# Editing a nanobody against an Asp23/Gls24 family protein

A tyrosine stood out on the helical face of the target, an Asp23/Gls24 family envelope stress response protein from Eubacteriales, offering both an aromatic ring and a hydroxyl. All structures and binding outcomes here were computed, not measured.

Target: MDVSAQSKSGRLNISEAVIGRIAQLVVRDVEGVYSMAPSPSRMRDIVLRSQRNRSILTRMNAGVAELDIYVKIKQGYRIKTVAEEIQNYVKEAVQNMTSIAVSKVNVYVQDVCVGKE

Starting nanobody, numbered sequentially: QVQLQESGGGLVQAGGSLRLSCKASGIDSGKLHKTWYRQAPGKERELVALITAGNGHFTVDSVKGRFTISRDNVQNTVYLEMNNLKPEDTAVYYCNAWVRIDFAIYWGQGTQVTVSS

Predicted complex (target, then binder):
């Protein structure tokens, strides 16, 4: 009676939530990550004070996950290196912890911040 | 050599409580991501809860509000506190750990939890 029988949209949201939570937790452990960042808002969301812009967006296609991850990076780190580390870490963590294949991890760097280590 | 040992399983009536322990040896527990999985007879193994080396944690929706994961780094042990247990929680519970540096994965042997009505 679960999404395993077919990719029903209601059950897909439950699986996407777990994937997103795993990704969020491991991204913060990557050297050079300052914080999670909100995904860009639509104009309507801004006007209505709808500010639950998730930092990790998950899409399921035929049982395979794609993720969009929005972050801020610490000053002094190479953005490409940090982004690649996020991609690798998130993919391995999600696959190892859920057995769901990950085809793509997109990393969007929203800001470079001066931060404490 | 990293080794994990689960304990704390047993037989309990519905509505009861148990605390599972996962003790690590051979490595500093503070460097491990630890996950609790369970596998009921005839079903696939499923993720229940996790805690990262950075102390981020969560539980899946099916046990949210009933199970709590925590860590004691002095004892090198991760706990799963299970409250308001239901017959559908009956399963072998496995502790898994992995190291962020090389993604090596370690498994315990499992502990049986049986919830009678």
């Amino acid at each position: 009676m679960d999404v395993s029988a077919q990719s029903k949209s209601g059950r897909l949201n439950i699986s996407e939530a777990v994937i997103g939570r795993i990704a969020q937790l491991v991204v913060r452990d990557v050297e050079g990550v300052y914080s999670m960042a909100p995904s860009p808002s639509r104009m309507r969301d801004i006007v209505l004070r709808s500010q639950r812009n998730r930092s990790i967006l998950t899409r399921m296609n035929a049982g395979v996950a794609e993720l969009d991850i929005y972050v801020k990076i610490k000053q002094g780190y190479r953005i490409k290196t940090v982004a690649e580390e996020i991609q690798n870490y998130v993919k391995e963590a999600v696959q190892n912890m859920t057995s769901i294949a990950v085809s793509k991890v997109n990393v969007y760097v929203q800001d470079v911040c001066v931060g404490k280590e | 050599q990293v080794q994990l040992q689960e304990s704390g399983g047993g037989l309990v009536q519905a509505g009861g409580s148990l605390r599972l322990s996962c003790k690590a040896s051979g490595i500093d527990s503070g460097k491990l991501h630890k996950t609790w999985y369970r596998q009921a007879p005839g079903k696939e193994r499923e993720l229940v809860a996790l805690i990262t080396a950075g102390n981020g944690h969560f539980t899946v929706d099916s046990v949210k509000g009933r199970f709590t994961i925590s860590r004691d780094n002095v004892q090198n042990t991760v706990y799963l506190e299970m409250n308001n247990l239901k017959p559908e929680d009956t399963a072998v519970y496995y502790c898994n750990a992995w190291v962020r540096i090389d993604f090596a994965i370690y498994w315990g042997q499992g502990t049986q939890v049986t919830v009678s009505s």

That tyrosine, target Tyr89, was hydrogen-bonded to binder His33 in CDR1 and touched CDR3 residues Trp98, Arg100 and Phe103. The binder's CDR2 covered target Val18, Arg21, Ile22 and Leu25. Each trial edited the best design so far and was compared with it.

## Trial 1: His33→Lys, Phe103→Tyr, Ile105→His

These changes were predicted to hurt binding. Binder His33 and Phe103 had met target Tyr89, and Ile105 had touched target Asn96. All three became more polar, but the variant could not be placed reliably, leaving the cause open.

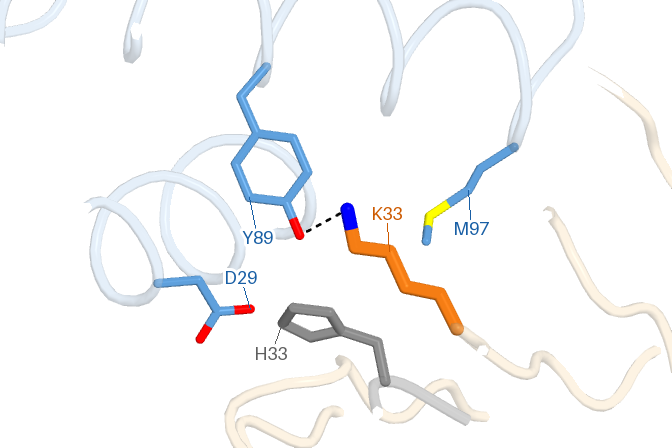
His33→Lys with target Asp29, Tyr89 and Met97; old side chains are gray, new ones orange and target residues blue. In every panel, a dashed line is a polar contact in that particular model; the discussion ignores those that don't recur across predictions.

## Trial 2: Gly54→Ala, Arg100→Asp, Phe103→Leu

Predicted binding after these edits was weaker. Binder Gly54, in CDR2, had grazed target Asp29, while Arg100 and Phe103 had rested against Tyr89. No dependable pose emerged, though Asp100 may have been repelled by nearby target Glu92.

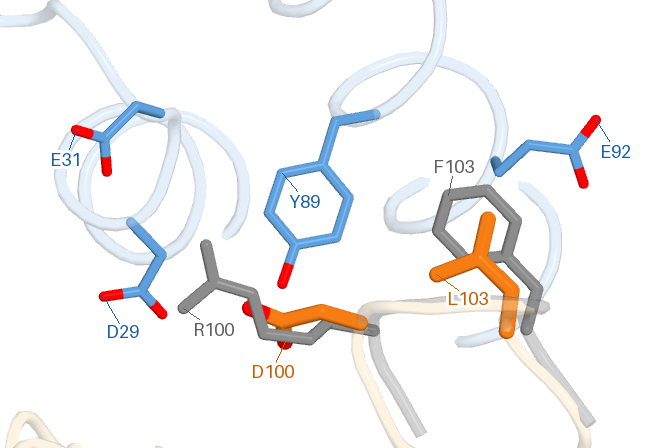
Arg100→Asp and Phe103→Leu laid onto the earlier pose, with target Asp29, Glu31, Tyr89 and Glu92.

## Trial 3: Thr35→Glu, Thr52→Ile, Gly56→Asp

Swapped into the starting design, these edits impaired modelled binding. Binder Thr35 had brushed target Met97, and Thr52 and Gly56 lay by Leu25. The pose became uncertain; carboxylates plausibly suited those hydrophobic neighbours poorly.

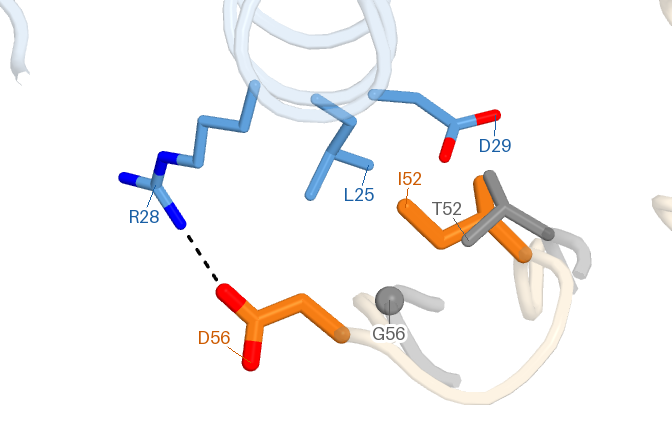
Thr52→Ile and Gly56→Asp with target Leu25, Arg28 and Asp29.

## Trial 4: Phe103→Leu

This variant was the stronger predicted binder and was carried forward. The phenylalanine had touched target Tyr89 and Glu92, whereas the leucine held no steady contact. The gain may have come from new salt bridges, binder Arg100 to target Glu92 and framework Glu44 to target Arg11. Trial 2's loss therefore pointed to its other edits.

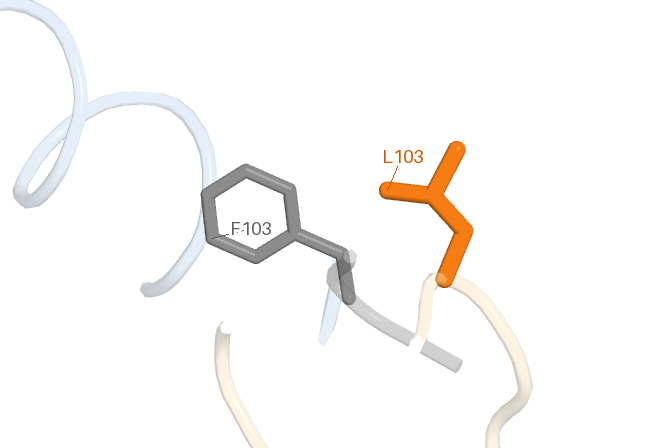
Phe103→Leu, with the old binder laid onto the new pose and no target residue near enough to draw.

## Trial 5: Leu50→Asn, Thr52→Ile, Gly54→Glu

Relative to the best design so far, these edits made the predicted interaction far weaker, with no reliable pose. Asn50 replaced the binder's hydrophobic partner for target Ile22, Ile52 altered the contact with Leu25, and Glu54 brought like charge toward Asp29. Any could have contributed.

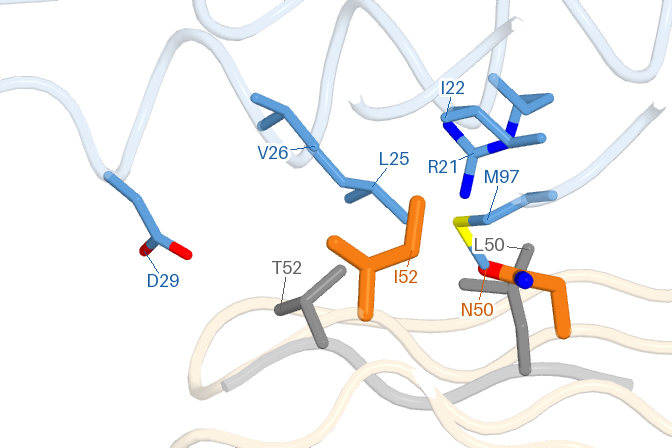
Thr52→Ile and Leu50→Asn with target Arg21, Ile22, Leu25, Val26, Asp29 and Met97.

## Trial 6: Gly56→Glu, Trp98→Tyr, Arg100→Leu

These changes hurt computed binding badly. Binder Trp98 had spanned target Glu92, Ala93, Asn96 and Met97, and Arg100 had formed salt bridges with Glu85 and Glu92. Leucine cannot make such pairs, a possible reason why no pose settled.

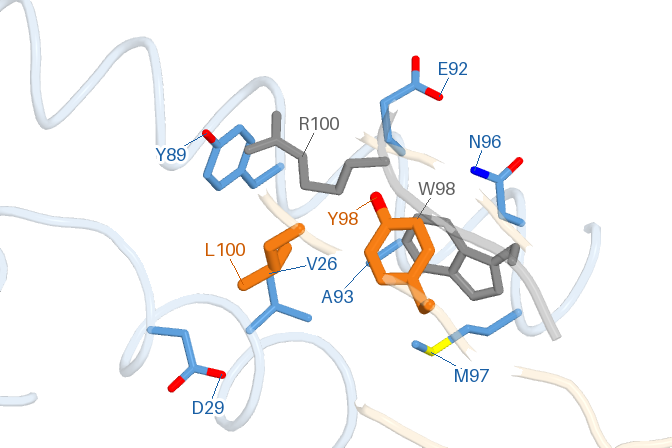
Trp98→Tyr and Arg100→Leu with target Asp29, Tyr89, Glu92, Ala93, Asn96 and Met97.

## Trial 7: Arg100→Lys

Predicted binding after this edit was far weaker, and the complex uncertain. Lysine kept the charge but lacked arginine's broad guanidinium group, which in this pose probably helped bridge target Glu85 and Glu92 beside Tyr89.

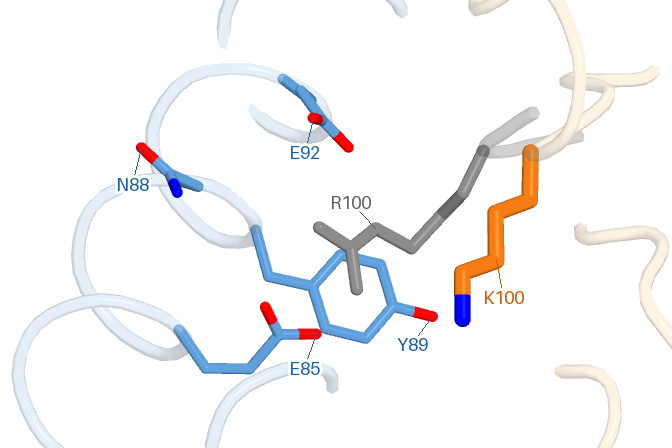
Arg100→Lys laid onto the earlier pose, with target Glu85, Asn88, Tyr89 and Glu92.

## Trial 8: Gly54→Tyr, Phe58→Gln, Ile105→Tyr

Swapped in together, these edits severely impaired modelled binding, leaving no trustworthy pose. Binder Phe58 had covered target Val18, Arg21 and Leu25, a surface that polar glutamine may have suited poorly. The new tyrosines also added bulk near target Asp29 and Asn96.

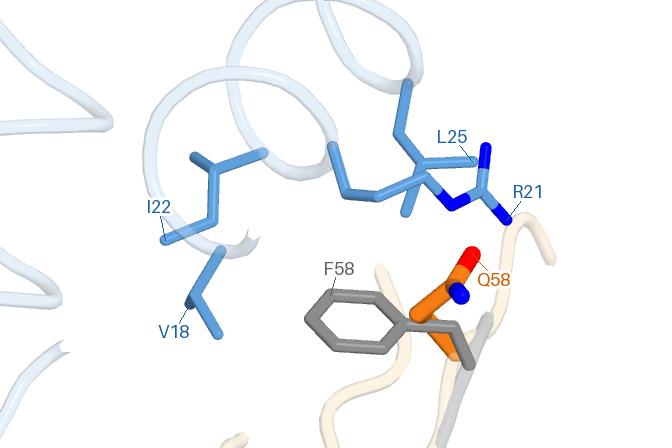
Phe58→Gln laid onto the earlier pose, with target Val18, Arg21, Ile22 and Leu25.

## Trial 9: Phe58→Leu, Trp98→Leu, Arg100→Lys

This variant was the stronger predicted binder and became the best design so far. The pose shifted. Binder Leu58 kept target Val18 and Arg21, and Leu98 kept Asn96 and Met97. Lys100 gave up the glutamate bridges, instead touching target Asp29 and making a backbone hydrogen bond to Tyr89. Binder His33 gained a hydrogen bond to Asp29, while Glu44 lost Arg11. Since Lys100 alone had lost ground, the smaller leucines presumably allowed an arrangement that accommodated it.

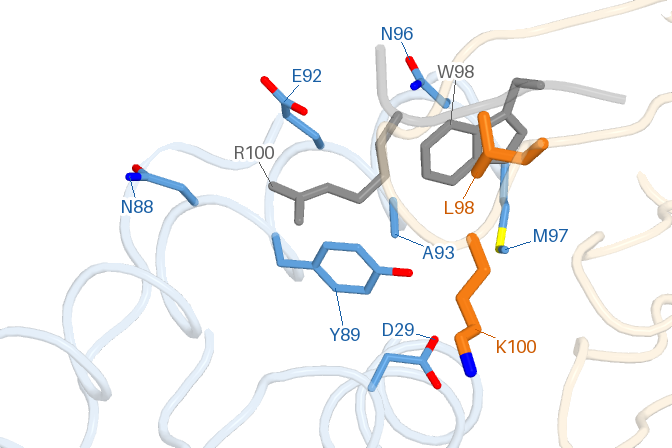
Trp98→Leu and Arg100→Lys with target Asp29, Tyr89, Glu92, Ala93, Asn96 and Met97.

## Trial 10: Gly56→Arg, Leu98→Tyr, Ile105→Met

These edits made the predicted interaction far weaker. Binder Arg56 formed a salt bridge with target Asp29 but approached the like-charged Arg28. Tyr98 reached target Glu92 and Ala93 while losing Met97, and Met105 kept Asn96. The pose moved, and binder His33 and Lys100 lost their respective hydrogen bonds to Asp29 and Tyr89, perhaps outweighing the gains.

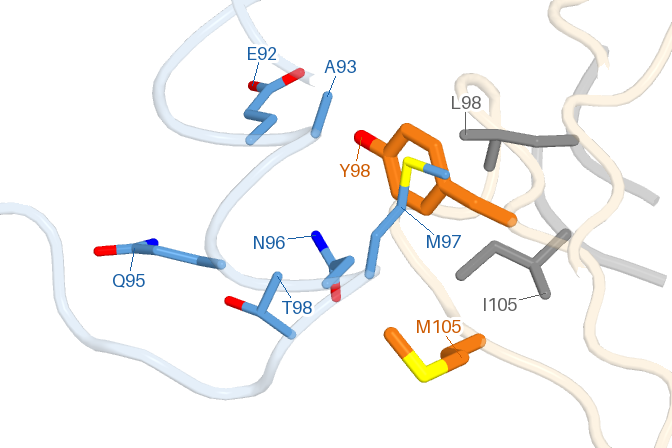
Leu98→Tyr and Ile105→Met with target Glu92, Ala93, Asn96 and Met97.

## Trial 11: His57→Thr, Leu98→Phe, Ile105→Ala

These changes were predicted to hurt binding greatly. Binder Thr57 lost the histidine's backbone hydrogen bond to target Arg21, and Ala105 only skimmed Asn96. Phe98 spread toward target Tyr89 and left Met97. The same His33 and Lys100 hydrogen bonds vanished, suggesting that a ring at binder position 98 disturbed this arrangement.

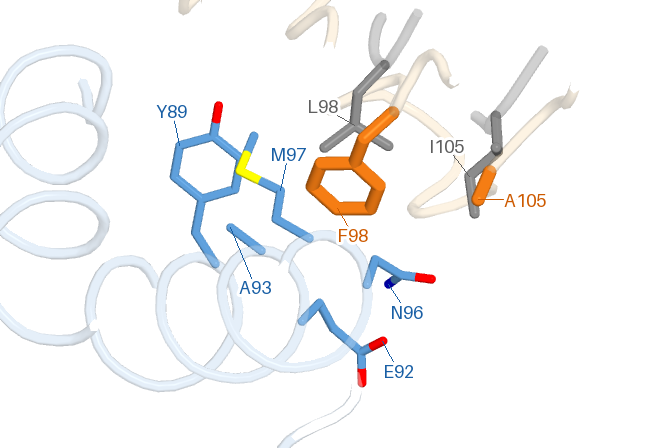
Leu98→Phe and Ile105→Ala with target Tyr89, Glu92, Ala93, Asn96 and Met97.

## Trial 12: Gly56→Asp, Leu98→Phe, Leu103→Arg

Computed binding after these edits was far weaker, without a credible pose. Binder Leu103 had by now settled against target Tyr89, Glu92 and Ala93. Arginine might have paired with Glu92, but it also put charge on a partly nonpolar patch, and its effect was not isolated.

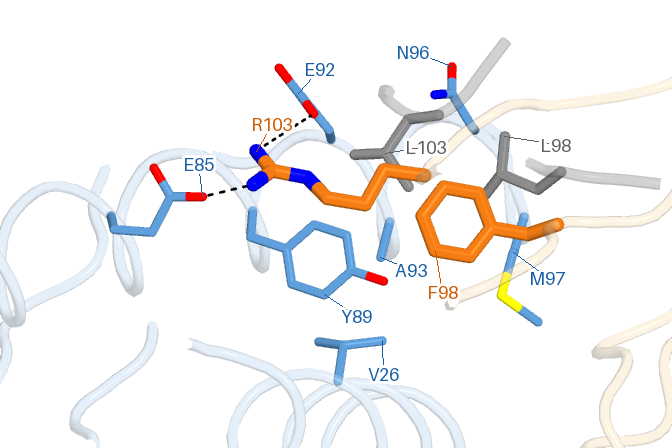
Leu103→Arg and Leu98→Phe with target Glu85, Tyr89, Glu92, Ala93, Asn96 and Met97.

## Trial 13: Leu58→Ile, Leu98→Asp, Leu103→Met

Swapped into the best design so far, these edits sharply impaired predicted binding, and placement was unreliable. Two were conservative, so the likeliest problem was binder Asp98, a charge where leucine had met target Met97.

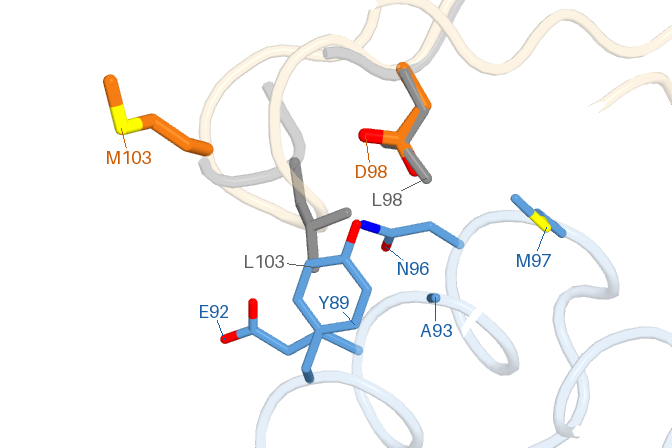
Leu103→Met and Leu98→Asp laid onto the earlier pose, with target Tyr89, Glu92, Ala93, Asn96 and Met97.

## Trial 14: Gly54→Arg, Leu103→Phe, Ile105→Ala

This variant was the stronger predicted binder, and all three edits were retained. Where glycine had no steady contact, binder Arg54 formed a salt bridge with target Asp29, despite neighbouring Arg28. Phe103 covered the same target residues as leucine. Ala105 released target Asn96, and Lys100 left Asp29. The new bridge was a plausible, though unisolated, source of the gain.

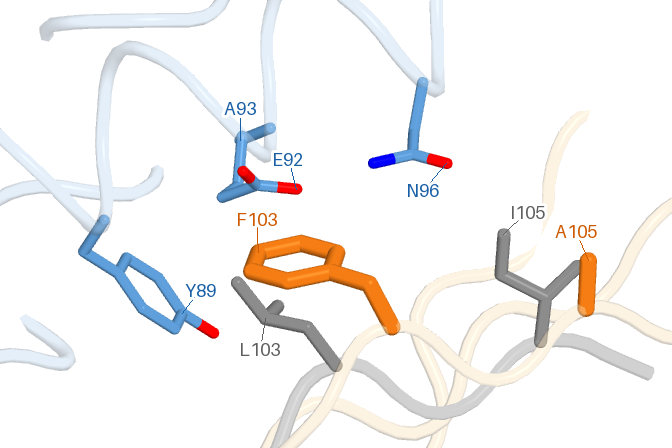
Leu103→Phe and Ile105→Ala with target Tyr89, Glu92, Ala93 and Asn96.

## Trial 15: Gly56→Asp, Leu58→Pro, Phe103→Val

These edits made the modelled interaction far weaker and the pose indeterminate. Proline may have distorted CDR2 where binder Leu58 had met target Arg21 and Ile22, and valine offered less surface to target Tyr89.

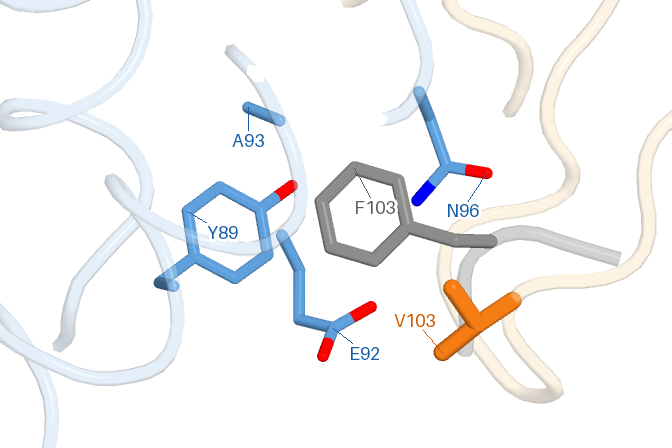
Phe103→Val laid onto the earlier pose, with target Tyr89, Glu92, Ala93 and Asn96.

## Trial 16: Leu58→Asp, Thr59→Ile, Leu98→Pro

These changes hurt predicted binding severely, and no firm pose remained. Binder Thr59 had held no steady contact, so losing the leucines against target Ile22 and Met97 probably mattered more.

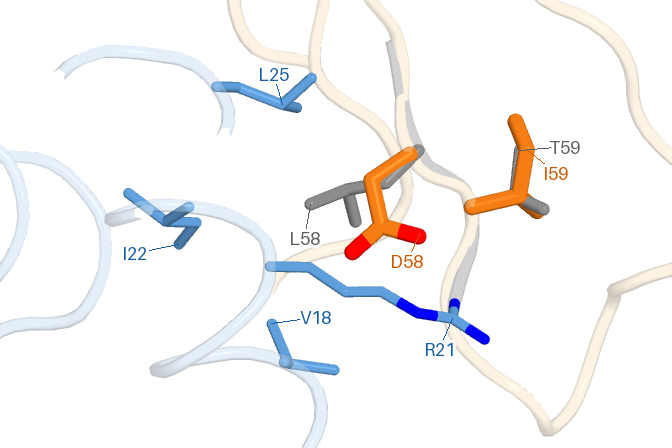
Leu58→Asp and Thr59→Ile laid onto the earlier pose, with target Val18, Arg21, Ile22 and Leu25.

## Trial 17: Leu50→Gly, Arg54→Ser, Leu98→Ile

Predicted binding after these edits was far weaker. They removed the binder side chains that had met target Ile22 and paired with Asp29, and changed the branching beside Met97. Without a dependable pose, these effects could not be separated.

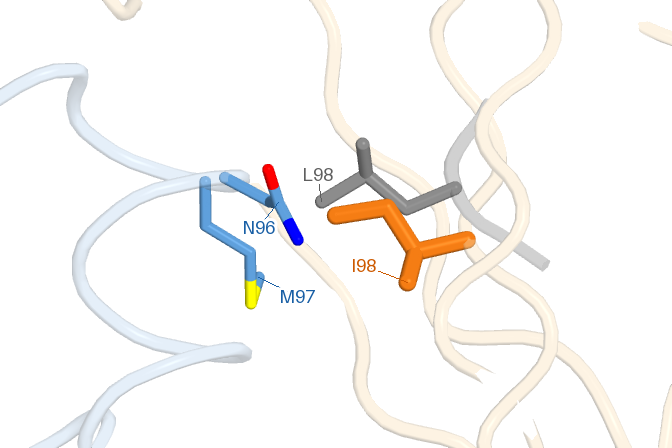
Leu98→Ile with target Asn96 and Met97.

## Trial 18: His33→Leu, Gly56→Met, Phe103→Tyr

Swapped in together, these edits greatly impaired computed binding. Binder Leu33 kept target Met97 but lost the hydrogen bonds to Asp29 and Tyr89. Met56 reached target Leu25, Arg28 and Asp29, and Tyr103 traded Ala93 for Asn88. The pose shifted and binder Arg54 lost its salt bridge; the added packing apparently did not compensate.

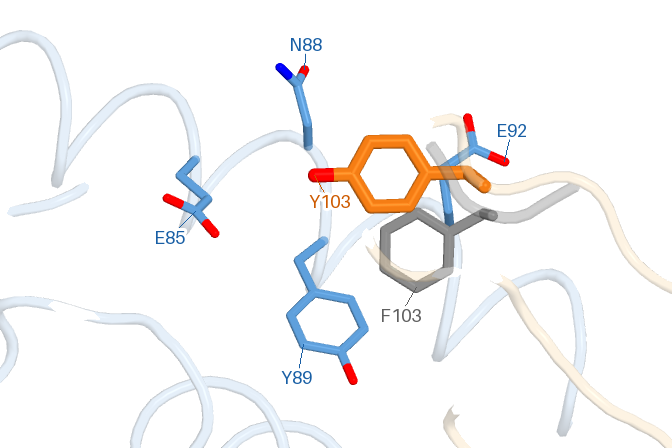
Phe103→Tyr, with the old binder laid onto the new pose, beside target Glu85, Asn88, Tyr89 and Glu92.

## The best design and what the target wants

The trial 14 design was best overall, with a confidently modelled interface and far stronger predicted binding than the start. It carried Gly54→Arg, Phe58→Leu, Trp98→Leu, Arg100→Lys and Ile105→Ala, with Phe103 restored.

Final sequence: QVQLQESGGGLVQAGGSLRLSCKASGIDSGKLHKTWYRQAPGKERELVALITARNGHLTVDSVKGRFTISRDNVQNTVYLEMNNLKPEDTAVYYCNALVKIDFAAYWGQGTQVTVSS

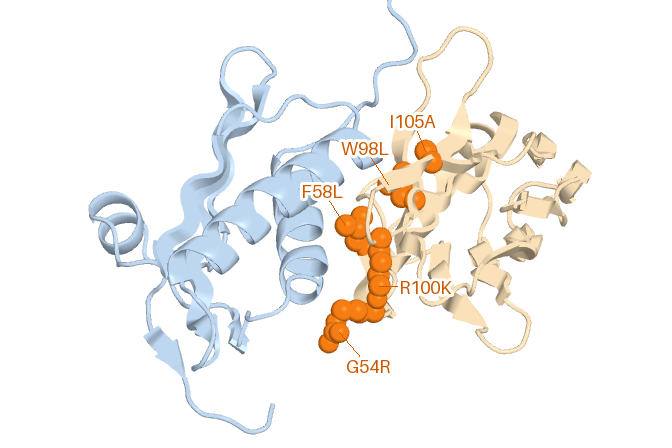
The final complex, with the target pale blue, the binder pale orange and side chains that differ from the start as orange spheres.

The predictions favored polar anchors at target Asp29 and Tyr89: binder His33 hydrogen-bonded to both, Arg54 paired with Asp29, and Lys100 made a backbone hydrogen bond to Tyr89. Framework Tyr37 bonded to the backbone of target Met97. Around these they favored close packing, with binder Leu50 and Leu58 on target Ile22, Thr52 on Leu25, Leu98 on Met97, and phenylalanine or leucine at binder position 103 over Tyr89 and Ala93.

They disfavored variants that added acidic side chains, replaced binder Gly56, put polar residues at positions 50 or 58, or returned a ring to position 98 once the pose had shifted. Those edits came in groups, so each warning is tentative, and Arg100→Lys showed that one edit's predicted effect can depend on its companions.